The starting design is an antibody Fv modelled against a phage integrase family protein from an unclassified Streptomyces, possibly just one domain of it.

Target: MTQVEQPANLNRWTDSAARLITLILIRCGLRVSDACTIQFDCLLHDGQGAPYLRYFNKMSREAAVPIDEEIETEIRAQQQRILQRWPDGNPHLFPRLKGNADGTRHSYR

Starting design: VH: QVQLQQSGAELMKPGASVKISCKSTGYTFTKFDMEWIKQRPGHGLEWIGEIDPEDGKTNYNEKFKGKATFTADTSSNTAYMQLSSLTFEDSAVYYCARRGRKGTRSLFNYWGQGTSVTVSS VL: DIVMTQSPSSLSASLGGRVTITCKASQDIYEYLGWYQHRPGKGPRLLIHYGSLLYPGIPSRFSGGGSGRDYSFNISNLEPEDIATYYCLQVYSPSTFGGGTKLEIK

Co-folded model of the target and the binder:
Amino acid sequence: MTQVEQPANLNRWTDSAARLITLILIRCGLRVSDACTIQFDCLLHDGQGAPYLRYFNKMSREAAVPIDEEIETEIRAQQQRILQRWPDGNPHLFPRLKGNADGTRHSYR
Amino acid sequence: QVQLQQSGAELMKPGASVKISCKSTGYTFTKFDMEWIKQRPGHGLEWIGEIDPEDGKTNYNEKFKGKATFTADTSSNTAYMQLSSLTFEDSAVYYCARRGRKGTRSLFNYWGQGTSVTVSS
Amino acid sequence: DIVMTQSPSSLSASLGGRVTITCKASQDIYEYLGWYQHRPGKGPRLLIHYGSLLYPGIPSRFSGGGSGRDYSFNISNLEPEDIATYYCLQVYSPSTFGGGTKLEIK
């Protein structure tokens, strides 16, 4: 019997991404479309080391919002999951999993 | 299969210019920045700079501004580095390397075989 | 420019042993750092990226860690093919190699 895709691994990815999006929506106040299109390279730190989340708002303008340690940790975990799937990197923090072998599509259009 | 194939070794005189090529296969050339690295004999690796093949935008290490010039030809999937006003300090092995996907602050994951440039009188 | 201070510049160790190499950045680089192996006659090989993530196909006896400005790289269970020069590279802004560490096995 050939080993095929493991549904539990897909569910863990989807659950982890959904959890992180939810944290961003609740604590950062981003629109769903803005959160789903966050770039992979979204973490900034000020001169004191405090973390911020870079995103693009409804005007397609760059913005940043302060984030807590939990969100920073979850973003790092998501970045690691992305790199395991796309060793060359991926431009999106939330890339679409299916039909996206090169990782160029984000989870929300 | 990602492959970076560099042009062959060059023996040059001081004051001349040389152009090194780096031909890419196995990936979409315009989706990845190309890096250039110098290694003098007995020295470590030194980053020269990078080019975005999509729009030709470059970023040079300050030490190499005026020394190195990058170009890219998307029709041939080939990146080039020109070194001008050669001195014996330019004698080195030069590498091209591909960065990971743009927008990810990724490392250089594929490297050319190196091009030896020797400057002597 | 971000300066990467790599230590030691050379070291000698026994087969089966363990070595540690460090890089200190002149500012925080947020784990945008990798470790390369450069064997004579070959191109550099990426071992660790994003501070601690093992690059695909690299044996797990290689490891990386650290955060902020202070990063470390370890090789355990040293093998003869590990004779090489090792470099850290930061890619936070723009890109800077450490000075290198030449590893010899006695």
């Amino acid at each position: 019997m050939t080993q095929v895709e493991q549904p539990a691994n897909l569910n863990r990815w989807t659950d982890s991404a959904a959890r992180l999006i939810t944290l961003i929506l609740i604590r950062c106040g981003l629109r769903v479309s803005d959160a789903c299109t966050i770039q992979f390279d979204c973490l900034l730190h000020d001169g004191q080391g405090a973390p911020y989340l870079r995103y693009f708002n409804k005007m397609s303008r760059e913005a940043a919002v302060p984030i807590d340690e939990e969100i920073e940790t979850e973003i790092r975990a998501q970045q690691q999951r992305i790199l395991q799937r796309w060793p060359d990197g991926n431009p999106h923090l939330f890339p679409r999993l299916k039909g996206n072998a090169d990782g160029t599509r984000h989870s929300y259009r | 299969q990602v492959q970076l194939q560099q042009s062959g070794a060059e023996l040059m005189k001081p004051g001349a210019s040389v152009k090194i090529s780096c031909k890419s296969t196995g990936y979409t050339f315009t989706k990845f920045d190309m890096e250039w690295i110098k290694q003098r004999p007995g020295h470590g690796l030194e980053w020269i700079g990078e080019i975005d093949p999509e729009d030709g935008k470059t970023n040079y290490n300050e030490k190499f501004k005026g020394k190195a010039t990058f170009t890219a030809d998307t029709s041939s999937n080939t990146a080039y580095m020109q070194l001008s006003s050669l001195t014996f300090e330019d004698s080195a092995v030069y590498y091209c390397a591909r960065r990971g996907r743009k927008g990810t602050r990724s490392l250089f994951n594929y490297w050319g075989q190196g091009t030896s440039v020797t400057v002597s009188s | 420019d971000i300066v990467m201070t790599q230590s030691p510049s050379s070291l000698s160790a026994s087969l089966g042993g363990r070595v540690t190499i460090t890089c200190k950045a002149s500012q925080d680089i947020y784990e945008y750092l990798g470790w390369y192996q450069h064997r004579p006659g070959k191109g550099p090989r990426l071992l660790i990226h994003y501070g601690s993530l093992l690059y695909p196909g690299i044996p797990s006896r290689f490891s990386g860690g650290g955060s902020g400005r202070d990063y470390s790289f370890n090789i355990s269970n040293l093998e003869p093919e590990d004779i090489a020069t090792y470099y850290c590279l930061q890619v936070y802004s723009p890109s800077t190699f450490g000075g290198g560490t030449k590893l010899e096995i006695k």

Numbering runs sequentially along each chain. VH sits on the target's loop around Asp88, which meets VH Phe32, Arg98, Arg101 and Asn109, while VH Arg105 pairs with target Asp41. VL lies alongside, against target Phe40, His45, Leu83 and Pro87. All structures and effects on binding here come from a prediction model, so they are plausible estimates, not measurements. Each candidate is made from the incumbent, the best design so far, and compared with it.

## VH 101 and 104

What follows from changing VH arginine 101 to methionine and VH threonine 104 to alanine?

Affinity is expected to stay about the same, so the starting design remains the incumbent. Met101 keeps the backbone hydrogen bond to target Asp88, which needs no particular side chain. Ala104 retains only target Phe40, losing Gly89 and Asn90 at little apparent cost.

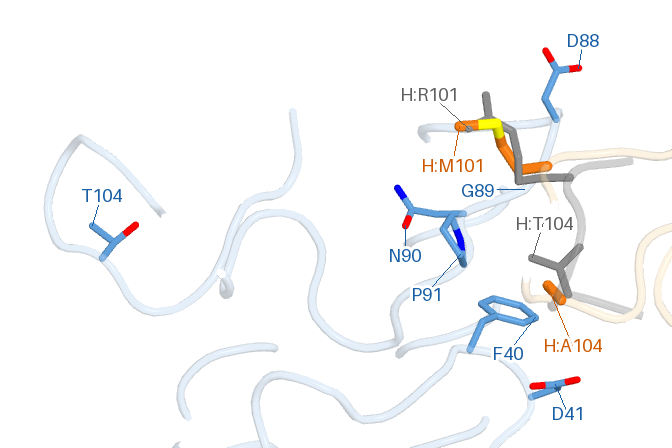
VH arginine 101 to methionine and threonine 104 to alanine near target Phe40, Asp88 and Pro91, with old side chains gray, new ones orange and target residues blue. Dashes in these pictures mark polar contacts in a single prediction; the discussion ignores those that don't recur across predictions.

## VH 100 and 101

How does VH glycine 100 to asparagine fare with VH arginine 101 to glutamine?

The pair is expected to reduce affinity sharply and is dropped. Gly100 only grazes target Asp88, while Arg101 bonds to its backbone. The candidate has no reliable pose, so contacts cannot explain the loss.

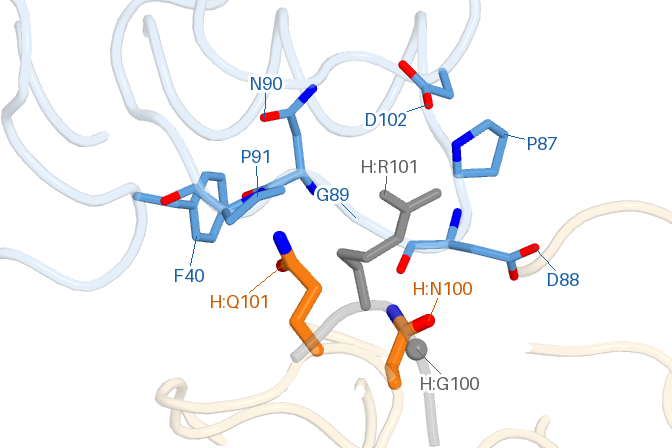
VH glycine 100 to asparagine and arginine 101 to glutamine near target Asp88 and Pro91.

## VH 104 and 105

What about VH threonine 104 to proline with VH arginine 105 to asparagine?

Reduced affinity is expected, and the incumbent stays. Proline restricts the backbone, and asparagine cannot reproduce arginine's salt bridge to target Asp41. Either could matter, but this pose is also too uncertain to interpret.

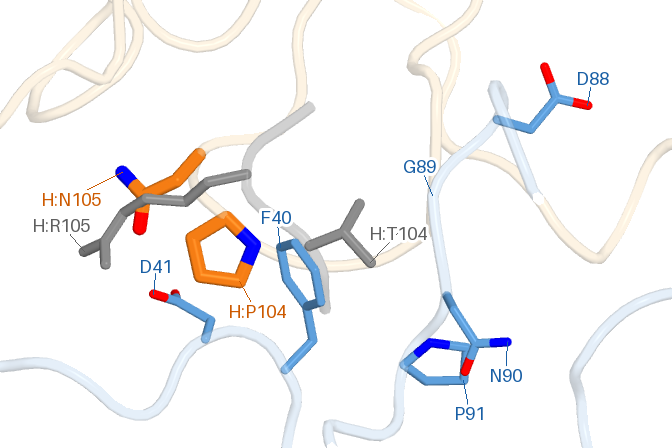
VH threonine 104 to proline and arginine 105 to asparagine, overlaid on the earlier pose near target Phe40 and Asp41.

## VH 106 and VL 30

What happens with VH serine 106 to methionine and VL tyrosine 30 to glutamate?

This candidate is expected to enhance affinity greatly and becomes the incumbent. Met106 packs against target Asp88, which serine hardly reaches. Position 30 trades target His45 and Arg76 for packing on Leu44 and a salt bridge with Arg54. The pose also shifts, so added bulk, charge pairing and repositioning may all contribute.

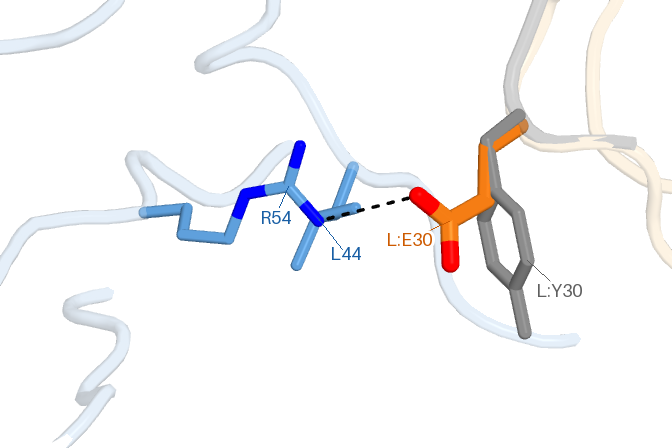
VL tyrosine 30 to glutamate near target Leu44 and Arg54, with the earlier binder overlaid on the candidate's pose.

## VH 104 and VL 30

Where do VH threonine 104 to serine and VL glutamate 30 to aspartate lead?

They are expected to reduce affinity substantially, and neither is kept. Aspartate has the same charge but is one carbon shorter, and it hydrogen-bonds to target His45 instead of pairing with Arg54. Ser104 exchanges target Asn90 and Pro91 for Phe40. Even conservative replacements can change a residue's partners.

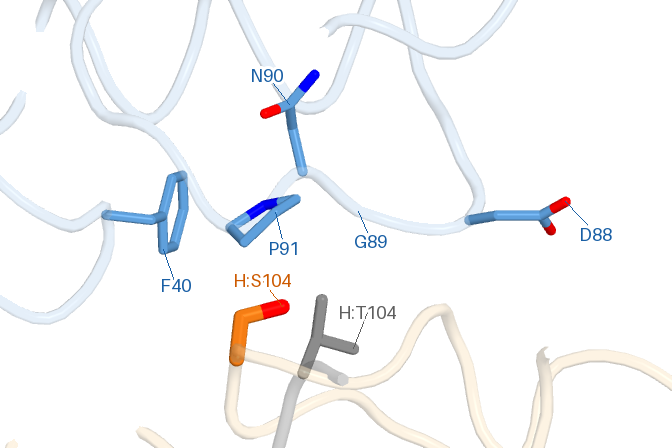
VH threonine 104 to serine near target Phe40, Asn90 and Pro91.

## Glycine in both chains

What comes of VH methionine 106 to glycine and VL glutamate 30 to glycine?

A large reduction in affinity is expected, leaving the incumbent in place. Without side chains, these positions lose their hold on target Asp88, Leu44 and Arg54, and the pose shifts. VH Arg105 regains a salt bridge to target Asp41, apparently too little to compensate.

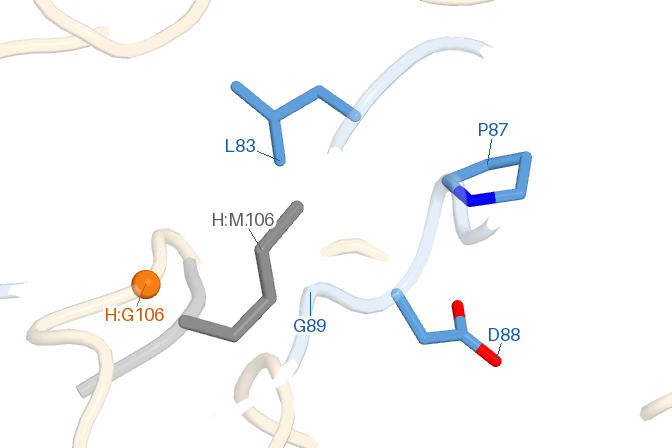
VH methionine 106 to glycine near target Leu83, Pro87 and Asp88.

## VL 30 and 55

How do VL glutamate 30 to arginine and VL tyrosine 55 to lysine compare?

Expected affinity is essentially unchanged, and the incumbent holds. Arg30 brings a like charge near target Arg54 but hydrogen-bonds to the Asp41 backbone. Lys55 loses tyrosine's contacts with target Leu83 and Pro87. New packing on Leu83 by VH Met106 and VL Leu53 may compensate, and the Arg54 salt bridge appears not to be essential.

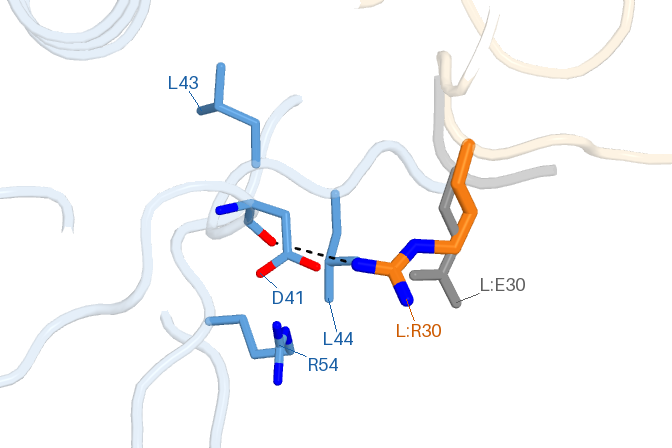
VL glutamate 30 to arginine near target Asp41, Leu44 and Arg54.

## VH 100 and VL 28

What is the effect of VH glycine 100 to tyrosine with VL aspartate 28 to asparagine?

The pair is expected to reduce affinity and is set aside. Tyr100 packs on target Asp88, but neighboring VH Arg101 loses its backbone bond there and its contact with Pro91, suggesting that the ring disturbs the loop. VL position 28 only brushes target His45 either way.

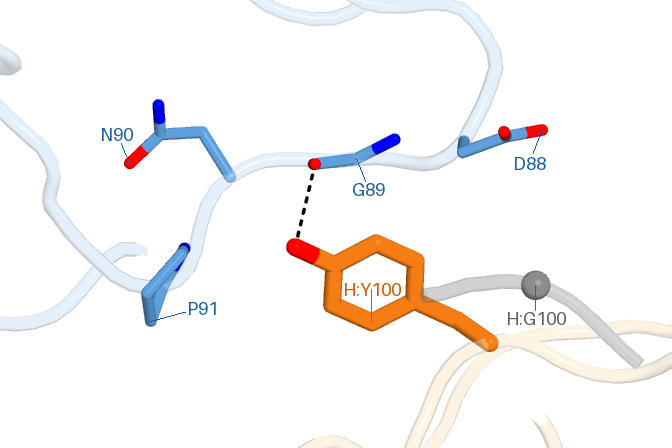
VH glycine 100 to tyrosine near target Asp88, Gly89 and Pro91.

## VL 50 and 55

What follows from VL tyrosine 50 to leucine and VL tyrosine 55 to threonine?

No real change in affinity is expected, and both tyrosines stay. Leu50 keeps target Phe40 but loses Asp41 and Gln79, while Thr55 lets go of Leu83 and Pro87. The contacts do not explain why this costs so little.

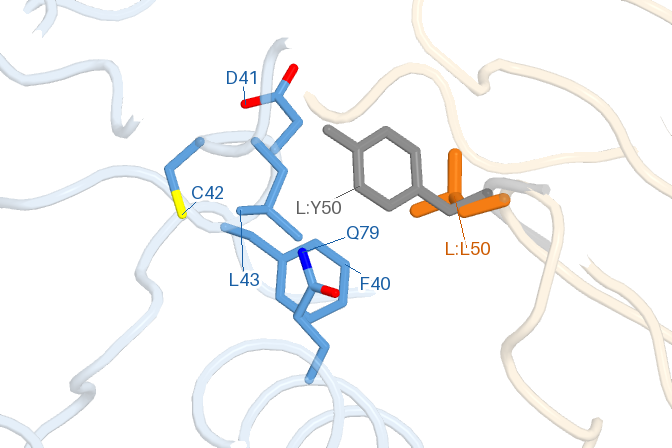
VL tyrosine 50 to leucine near target Phe40, Asp41 and Gln79.

## VH 101 and VL 54

How does VH arginine 101 to methionine fare with VL leucine 54 to phenylalanine?

Enhanced affinity is expected, making this the new incumbent. Phe54 keeps leucine's backbone hydrogen bond to target Gln80, adds one to Gln84 and packs on Gln80. Met101 retains only its backbone bond to target Asp88. A better fit against the glutamine-bearing helix is a plausible cause, though neither replacement is tested alone.

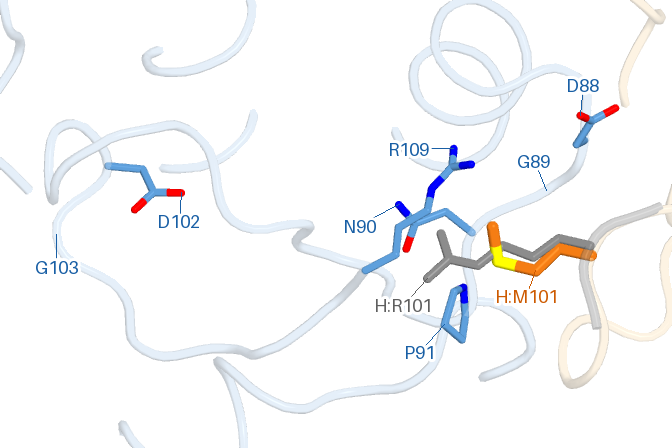
VH arginine 101 to methionine near target Asp88, Pro91 and Asp102.

## VH 106 and VL 54

What if VH methionine 106 to serine accompanies VL phenylalanine 54 to leucine?

Affinity is expected to fall steeply, so the incumbent stands. Ser106 loses target Leu83 and Asp88, and Leu54 loses Gln80 and Gln84. The pose shifts, and VL Glu30 and Tyr32 both part from target Arg54. The larger side chains may together help seat the whole Fv.

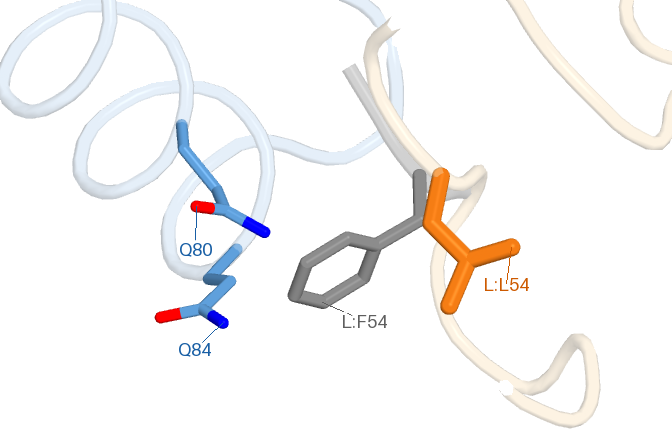
VL phenylalanine 54 to leucine near target Gln80 and Gln84.

## Position 32 in both chains

What do VH phenylalanine 32 to methionine and VL tyrosine 32 to asparagine do?

They are expected to reduce affinity and are not adopted. VH Met32 still packs on target Asp88. VL Asn32, however, loses tyrosine's hydrogen bonds to target Asp41 and Arg54, probably for lack of reach, making it the likelier cause.

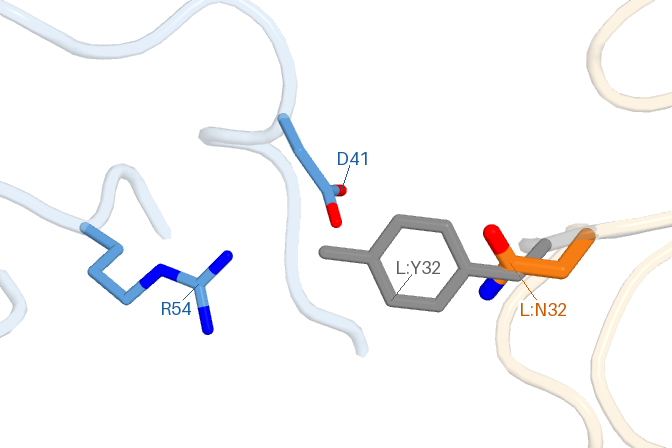
VL tyrosine 32 to asparagine near target Asp41 and Arg54.

## VH 103 and VL 31

What about VH glycine 103 to serine with VL glutamate 31 to leucine?

This pair is expected to enhance affinity and takes over as incumbent. Leu31 gives up a hydrogen bond to target His45 and a salt bridge with Arg76, packing instead on Leu43 and His45. Nonpolar burial may be worth more here, since charged groups pay to shed water. Ser103, like glycine, scarcely meets target Pro91, though it could influence the loop's shape.

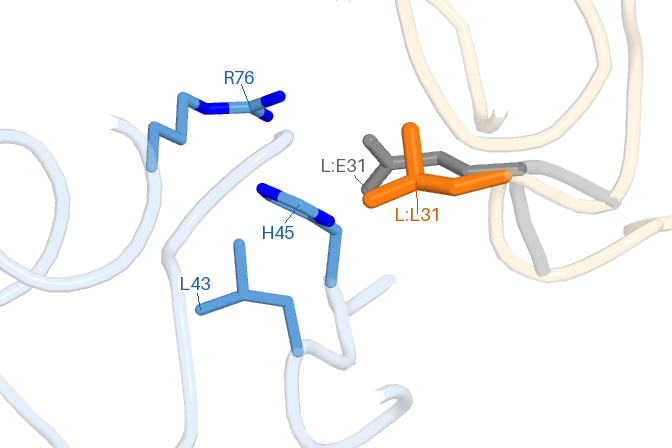
VL glutamate 31 to leucine near target Leu43, His45 and Arg76.

## VH 106 and VL 49

Where do VH methionine 106 to histidine and VL histidine 49 to valine lead?

Expected affinity stays about level, and the incumbent is retained. His106 loses target Leu83 but still packs on Asp88 and adds a hydrogen bond to the Pro87 backbone. Val49, in the framework, keeps target Leu83 but loses Phe40. These changes may roughly cancel.

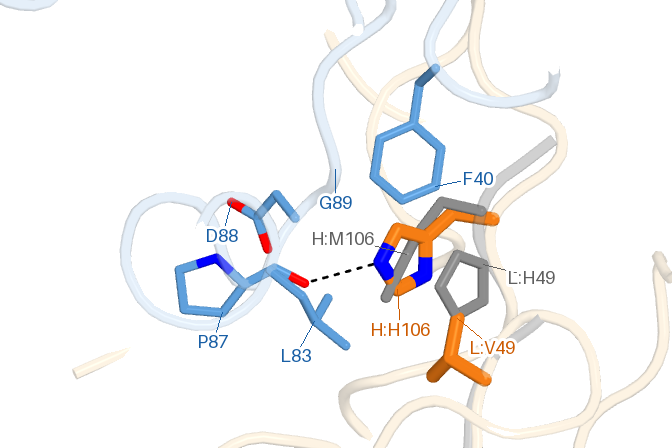
VH methionine 106 to histidine and VL histidine 49 to valine near target Phe40, Leu83, Pro87 and Asp88.

## VH 109 and VL 53

What comes of VH asparagine 109 to lysine with VL leucine 53 to threonine?

The candidate is expected to reduce affinity greatly and is discarded. Asn109 hydrogen-bonds to target Asp88 and the Pro87 backbone, whereas lysine makes no lasting contact despite its complementary charge. Thr53 keeps target Gln79 but swaps Phe40 and Gln80 for Leu83. Lost hydrogen bonds and altered packing could both contribute.

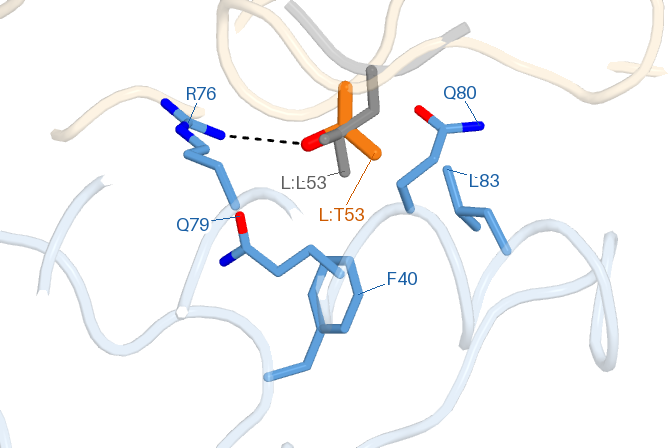
VL leucine 53 to threonine near target Phe40, Gln79, Gln80 and Leu83.

## VH 100 and VL 56

How do VH glycine 100 to serine and VL proline 56 to isoleucine fare?

Reduced affinity is expected, so neither is carried forward. Ser100 packs on target Asp88, but VH Met106 loses both Asp88 and Leu83, hinting at a rearranged loop. Ile56 keeps target Pro87 but loses proline's contacts with Leu83 and Gln84.

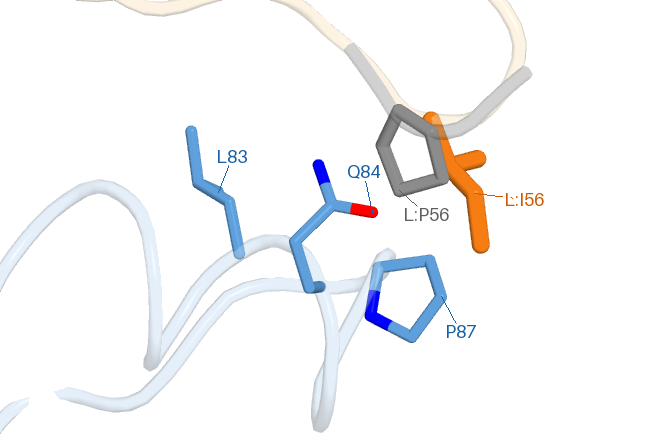
VL proline 56 to isoleucine near target Leu83, Gln84 and Pro87.

## What the target wants

The best design overall carries VH Met101, Ser103 and Met106 with VL Glu30, Leu31 and Phe54. Its modelled interface is confident, and it is expected to enhance affinity greatly over the start.

Final design: VH: QVQLQQSGAELMKPGASVKISCKSTGYTFTKFDMEWIKQRPGHGLEWIGEIDPEDGKTNYNEKFKGKATFTADTSSNTAYMQLSSLTFEDSAVYYCARRGMKSTRMLFNYWGQGTSVTVSS VL: DIVMTQSPSSLSASLGGRVTITCKASQDIELYLGWYQHRPGKGPRLLIHYGSLFYPGIPSRFSGGGSGRDYSFNISNLEPEDIATYYCLQVYSPSTFGGGTKLEIK

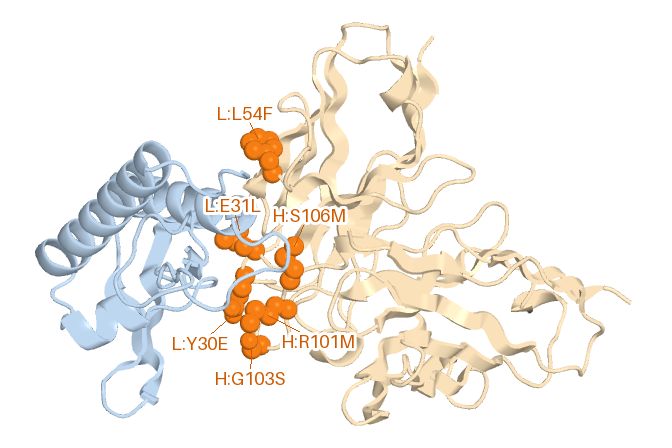
The final complex, with the target pale blue, the binder pale orange and side chains that differ from the start as orange spheres.

Because replacements come in pairs, single-position lessons are inferences. Around target Asp88, the predictions favor a salt bridge from VH Arg98, hydrogen bonds from VH Asn109 and the VH 101 backbone, and a sizeable side chain, methionine or histidine, at VH 106. Along the target's helix from Gln79 to Gln84, they favor hydrophobic packing from VL Leu53, Phe54 and Pro56. Target Leu43 and His45 suit a nonpolar residue at VL 31, while target Asp41 and Arg54 suit long polar partners at VL 30 and 32. VL 49, 50 and 55 appear more tolerant.

The predictions argue against glycine or serine at VH 106, short side chains at VL 30 and 32, and lysine at VH 109. They also favor leaving VH Gly100 alone, since every candidate that replaces it is expected to reduce affinity.